A minibinder for the G domain of RsgA

The target was the CP-type G domain of RsgA from Opitutus terrae, a GTPase involved in biogenesis of the small ribosomal subunit. Its site combined an extended loop near the amino terminus, a helix face and nonpolar strand residues. The binder was a miniprotein of 67 residues. All structures and binding outcomes described here were computed, not measured.

Target sequence: AEQVLATNVDTVFLVTGLDRDFNLRRIERYLAVARASEAQPVVVLNKSDLHPDARGAEAEVRRITRTAPVVTLSAARGDGIAALAPWLVPGATVALLGSSGAGKSTLINRLLGKQRQDTGPLSHAMNKGRHTTTHRELLALPGGALVIDTPGLREL

Starting binder sequence: QEIDIEEVLDFSKDKDGNTIVADKDGDFTGYYDKKDKVYKLVDKNGKILYDFKNLKSVILIILMKIL

In the starting model, the binder's fifth strand and the following loop formed backbone hydrogen bonds with target Thr7 and Asn8. The binder's helix lay across target Val9, Ser37, Leu97 and Ile148, and its amino terminus reached the target helix bearing Ala32 and Arg35. Each variant was made from the best binder so far, the running best, and compared with it.

The first mutation, Lys56Gln, replaced a helix lysine that rested against target Glu38. With this mutation engineered in, the target was predicted to find the binder a looser partner, and the starting design was retained. Gln56 touched target Ser37 and Glu38, while binder Asn54 lost a hydrogen bond to target Asn8. That loss, or the removal of a positive charge beside a carboxylate, may have mattered in this background.

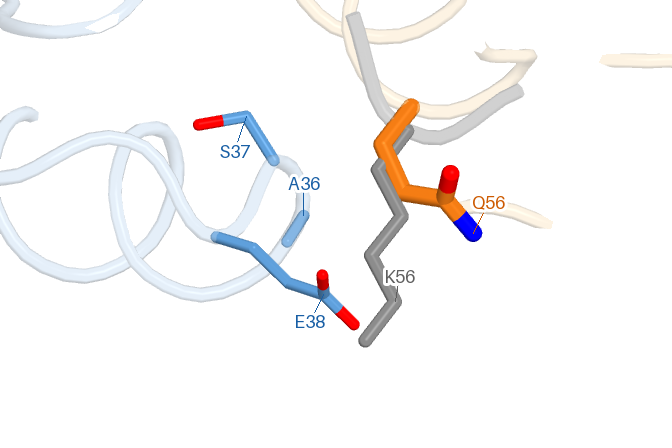
Lys56Gln beside target Ala36, Ser37 and Glu38, with the old side chain gray, the new one orange and target residues blue. Each close-up shows one of several predicted models, with close polar atoms joined by dashes; the description keeps to bonds found in a majority of the models.

Asp51Gln altered a fifth-strand residue that touched target Ala6, formed a salt bridge with target Arg136 and paired with the backbone of target Thr7. With it introduced, the predicted affinity rose slightly, and the variant became the running best. Gln51 gave up the bridge, kept the pairing and lay against target Val4 and Ala6. A longer, neutral side chain probably suited these nonpolar neighbors.

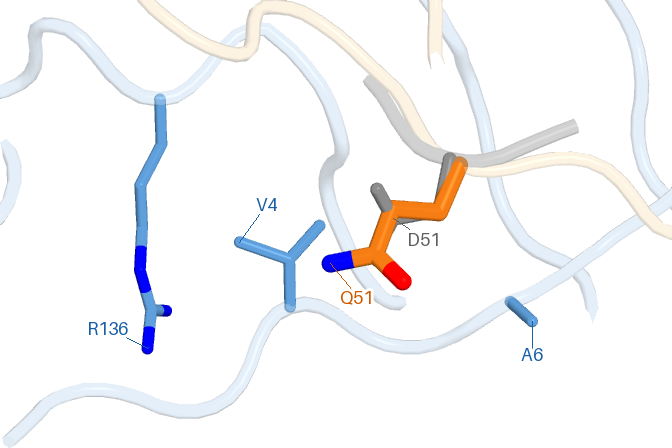
Asp51Gln with target Val4, Ala6 and Arg136.

Gln51Gly removed that side chain from target Val4 and Ala6. Carrying it, the modelled complex appeared less stable than the running best, so glutamine stayed. The backbone pairing survived, but the packing vanished, and binder Phe52 lost contact with target Thr7, Val9 and Ile148. Glycine's flexibility may have loosened the strand.

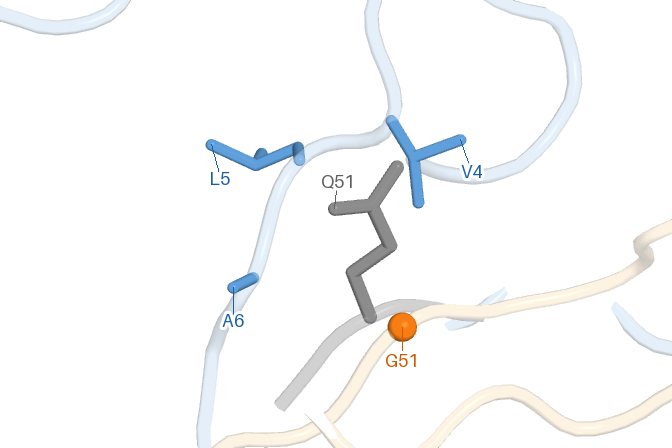
Gln51Gly with target Val4, Leu5 and Ala6.

The next change was Lys53Phe, at a loop residue that touched target Asn8 and made backbone hydrogen bonds to target Thr7 and Asn8. The predicted outcome for binding was an improvement, and the mutation was kept. Phe53 preserved those bonds and covered target Ala6, Thr7 and Asn8. Its rigid ring probably offered this loop a broader surface than lysine had.

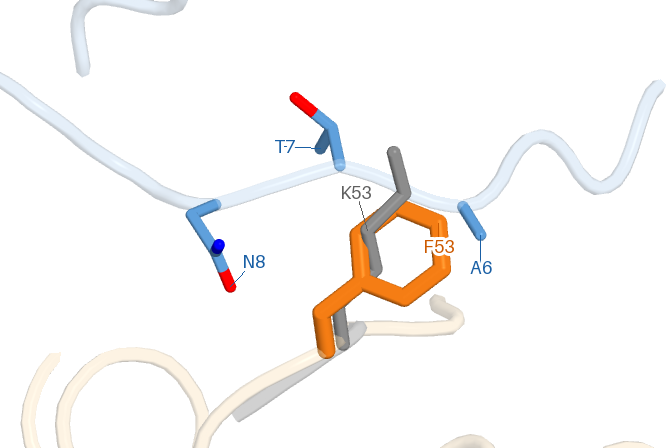
Lys53Phe with target Ala6, Thr7 and Asn8.

Ile48Lys + Lys65Asn changed a loop isoleucine touching target Val4 and a helix lysine that was salt-bridged to target Glu137 and paired with the backbone of target Leu153. Introduced together, they were predicted to be roughly neutral for binding and were not kept. Lys48 found no lasting partner, while Asn65 hydrogen-bonded to target Arg136 and, through its backbone, to target Arg154. Gains and losses may have cancelled.

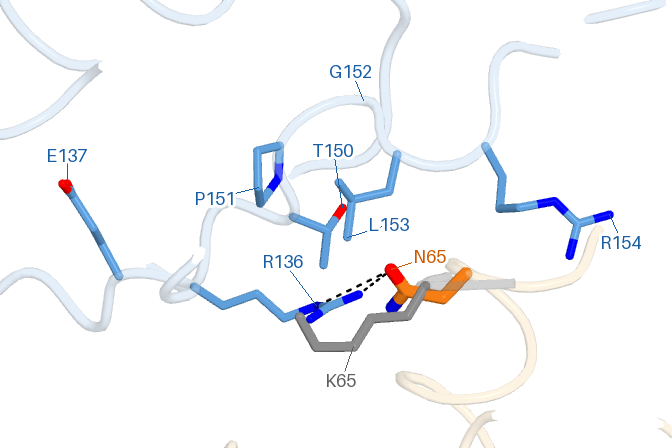
Lys65Asn with target Arg136, Glu137 and Thr150 through Arg154.

Gln51Trp + Leu60Trp replaced the glutamine lying on target Val4 and Ala6 and a helix leucine lying on target Val9 and Ser37. With both engineered in, the target was expected to find the binder a far looser partner, and the pair was discarded. The binder could not be placed reliably. Crowding by a bulky indole was plausible, but neither mutation could be singled out.

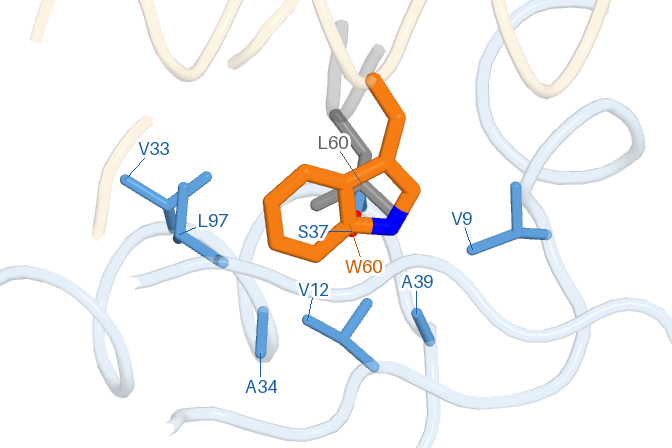
Leu60Trp with target residues including Val9, Val33, Ser37 and Leu97.

Tyr50Phe removed the hydroxyl from a strand residue that hydrogen-bonded to target Glu137 and lay against it and target Ile148. With it introduced, the computed affinity held about steady, and the running best stood. Phe50 kept only the contact with target Ile148, suggesting that the hydrogen bond brought little net benefit.

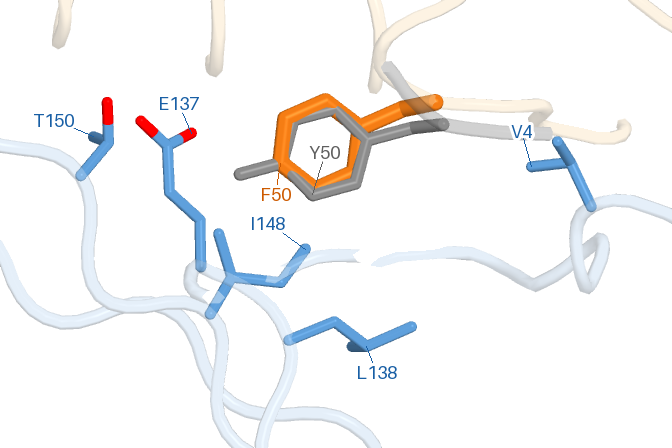
Tyr50Phe with target Val4, Glu137, Leu138, Ile148 and Thr150.

Tyr50Phe + Lys56Gln combined two earlier mutations, at the tyrosine bonded to target Glu137 and the lysine now salt-bridged to target Glu38. Carrying both, the modelled complex appeared more stable than the running best, and the pair was adopted. Phe50 rested on target Glu137 and Ile148, and Gln56 on target Glu38. These contacts did not explain the gain. Neither mutation had helped alone, although Lys56Gln had been tried in an earlier background.

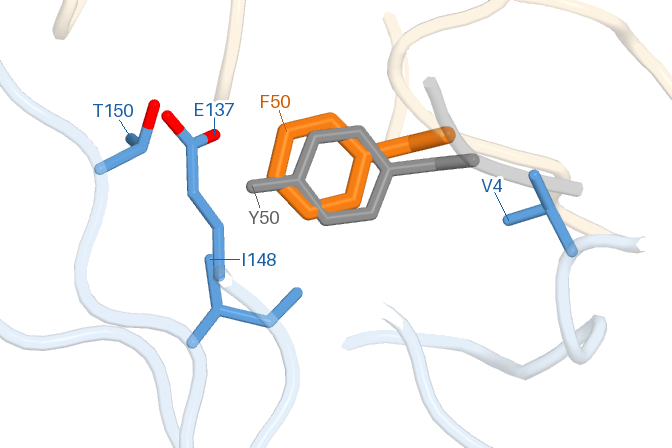
Tyr50Phe with target Val4, Glu137, Ile148 and Thr150.

A change was then made near the binder's amino terminus, Ile3Phe, where isoleucine touched target Ala32 and Val33. The predicted outcome was essentially no change, and isoleucine remained. Phe3 met target Ala32 and Ala36, apparently trading one small nonpolar patch on the helix for another.

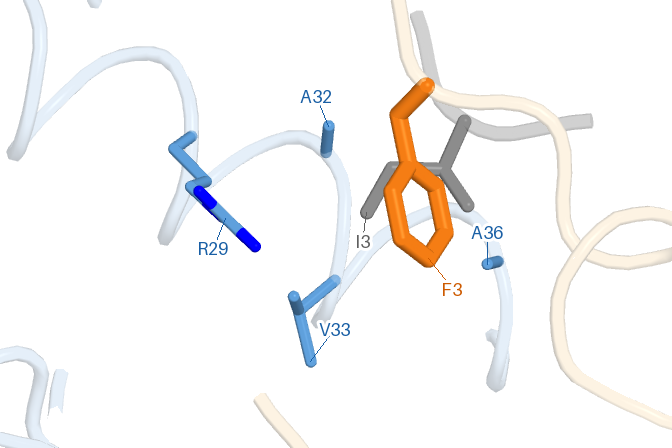
Ile3Phe with target Arg29, Ala32, Val33 and Ala36.

Ile48Ala shortened a loop residue that by then only grazed target Val4 and His135. Introduced into this binder, it was about neutral for predicted binding and was not retained. Ala48 merely brushed target Glu2 and Val4, so the position seemed peripheral.

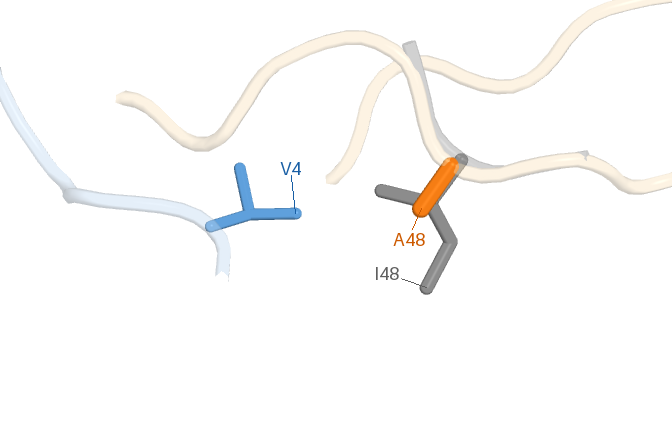
Ile48Ala with target Val4.

Lys65Met replaced the helix lysine, which now hydrogen-bonded to target Thr150 and paired with the backbone of target Leu153. With methionine engineered in, the target was predicted to find the binder much the same partner, and lysine stayed. Met65 lay against both target residues, its nonpolar contact perhaps compensating for the lost hydrogen bonds.

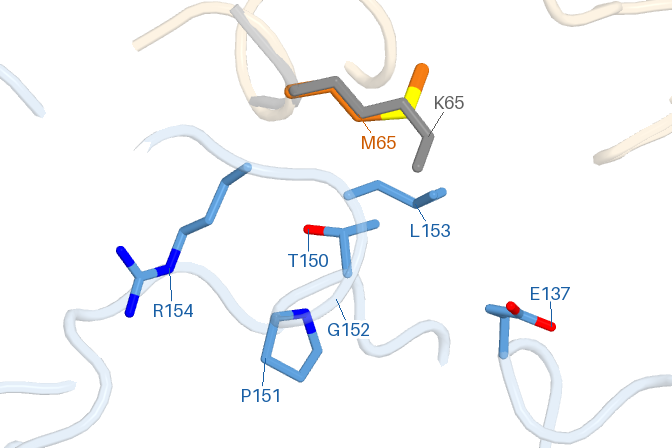
Lys65Met with target Glu137 and Thr150 through Arg154.

Phe52Asn + Gln56Tyr changed the strand phenylalanine seated on target Thr7, Val9 and Ile148 and the helix glutamine beside target Glu38. With both introduced, the predicted affinity fell sharply, and the variant was dropped. No dependable binding arrangement emerged. Exchanging a central ring for a small polar amide was a likely cause, although the tyrosine's share could not be separated.

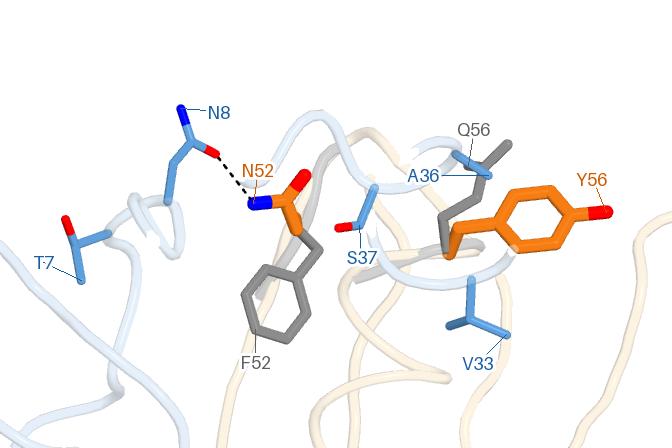
Phe52Asn + Gln56Tyr, with the previous binder superposed on the variant's pose, near target Thr7, Asn8, Val33, Ala36 and Ser37.

Ser57Gln lengthened a helix residue that touched target Val9 and hydrogen-bonded to its backbone. Carrying it, the modelled complex appeared far less stable than the running best, and serine was kept. Gln57 bonded to the backbones of target Val9 and Ser37, but the binder shifted, and its amino-terminal residues lost contacts with target Glu28, Ala32 and Arg35 while finding others. The space probably could not hold glutamine without displacing the binder.

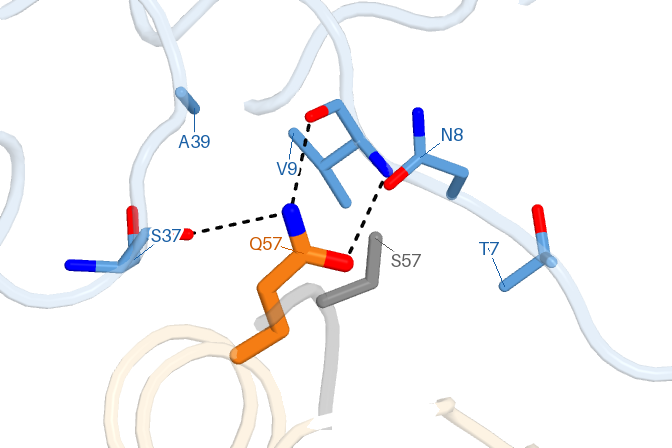
Ser57Gln with target Thr7, Asn8, Val9, Ser37 and Ala39.

Another change, Gln1Asp, was made at the binder's first residue, which touched target Glu28 and Arg29 and hydrogen-bonded to target Arg29 and Arg35. The computed outcome for binding was no appreciable change, and the mutation was set aside. Asp1 formed a salt bridge with target Arg25 but also approached the like charge of target Glu28, so repulsion may have offset attraction.

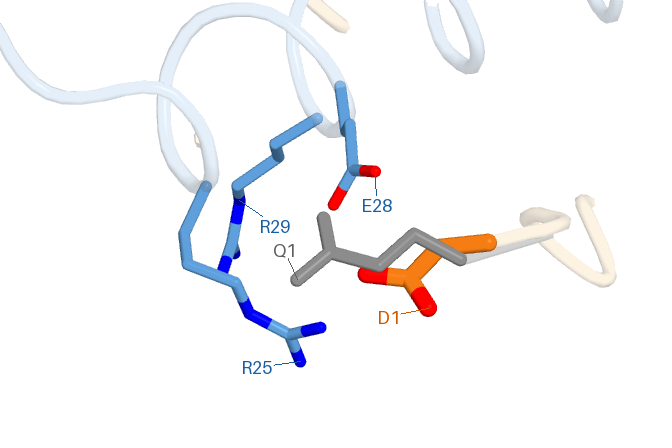
Gln1Asp with target Arg25, Glu28 and Arg29.

Asp27Asn neutralized a loop residue that had no persistent contact with the target. Introduced into this binder, it was an improvement for predicted binding and was carried forward. Asn27 settled against target Leu153. An amide is less costly to withdraw from water than a carboxylate, which may have allowed the loop to approach this nonpolar side chain.

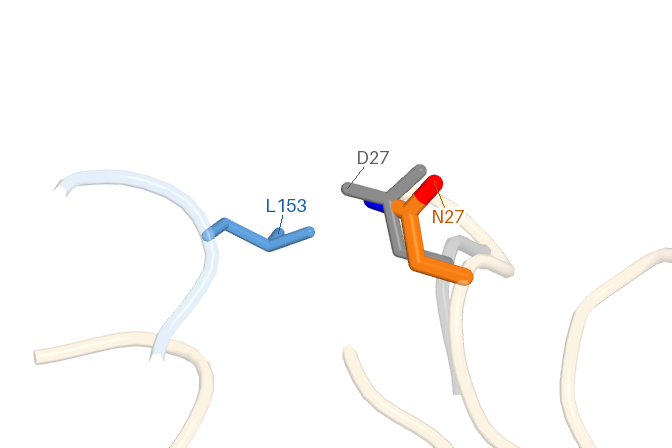
Asp27Asn with target Leu153.

Gln51Asp + Leu60Thr restored aspartate where glutamine touched target Val4 and Ala6, and replaced the leucine on target Val9, Ser37 and Ala39. With both engineered in, the target was predicted to find the binder a much looser partner, and neither was kept. Asp51 regained its bridge to target Arg136, while Thr60 hydrogen-bonded to target Ser37 but no longer reached target Val9 or Ala39. Aspartate and glutamine had earlier differed only slightly, which pointed to lost packing at position 60 without proving it.

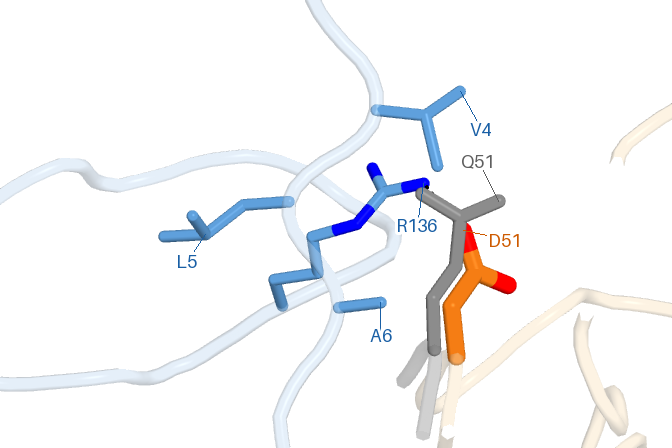
Gln51Asp with target Val4, Leu5, Ala6 and Arg136.

Asn27Leu + Leu60Gln exchanged the loop asparagine on target Leu153 and the helix leucine on target Val9, Ser37 and Ala39. With the pair introduced, the computed affinity fell steeply, and the running best stood. The binder's position was too uncertain for contacts to be read. A polar amide may have been ill suited to the surface around target Val9, but neither mutation was tried alone.

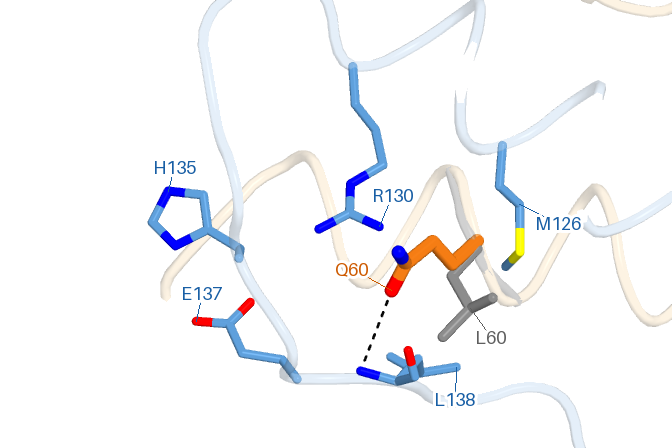
Leu60Gln, with the previous binder superposed on the variant's pose, near target Met126, Arg130, His135, Glu137 and Leu138.

Phe53Leu replaced the loop ring covering target Ala6, Thr7 and Asn8. Carrying it, the modelled complex appeared slightly less stable than the running best, so phenylalanine remained. Leu53 preserved the backbone hydrogen bonds but no longer packed against target Thr7, consistent with a modest advantage for the broader ring.

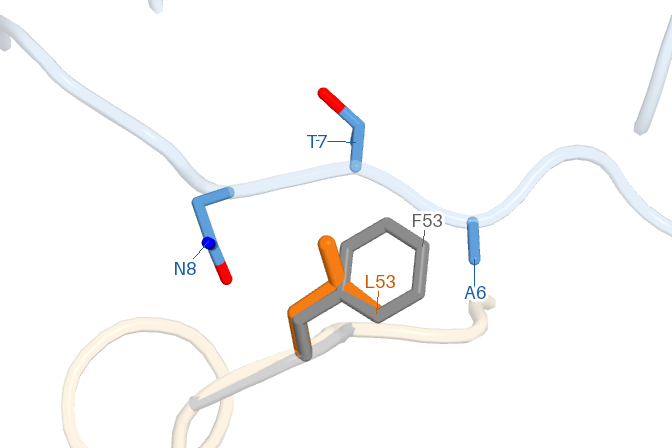
Phe53Leu with target Ala6, Thr7 and Asn8.

The best design overall carried Asp27Asn + Tyr50Phe + Asp51Gln + Lys53Phe + Lys56Gln. It was predicted to bind far better than the starting design, and its interface was modelled with confidence.

Final binder sequence: QEIDIEEVLDFSKDKDGNTIVADKDGNFTGYYDKKDKVYKLVDKNGKILFQFFNLQSVILIILMKIL

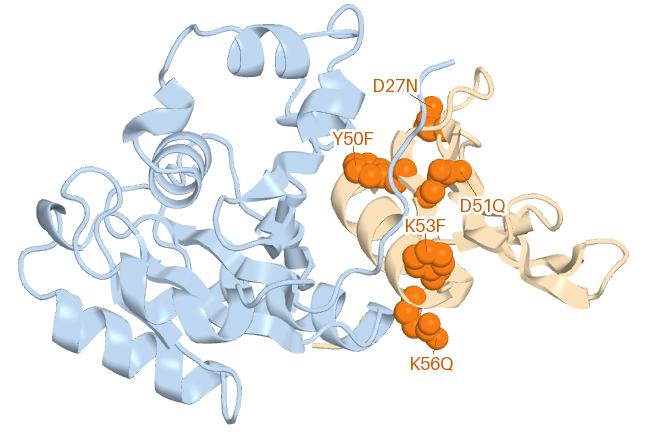
The whole final complex, with the target pale blue, the binder pale orange and side chains that differ from the start as orange spheres.

The predictions favored a binder that paired its backbone with target Thr7 and Asn8 and covered the surrounding surface with side chains. Glutamine at binder position 51 and phenylalanine at 53 served best along the target loop. Around target Val9, the favored set was an aromatic ring at binder position 52, a small hydrogen-bonding residue at 57 and a leucine-sized nonpolar residue at 60, although the evidence for 52 and 60 came only from double mutations. A neutral amide was preferred to a carboxylate at binder position 27, beside target Leu153, and binder Phe50 and Gln56 were favored as a pair.

The substitutions tried at binder positions 1, 3, 48 and 65 made little predicted difference, and an added salt bridge or hydrogen bond was no guarantee of a gain. The predictions argued against glycine at position 51 and a long side chain at 57, and, less certainly, against a small polar residue at 52 or a polar or very bulky one at 60.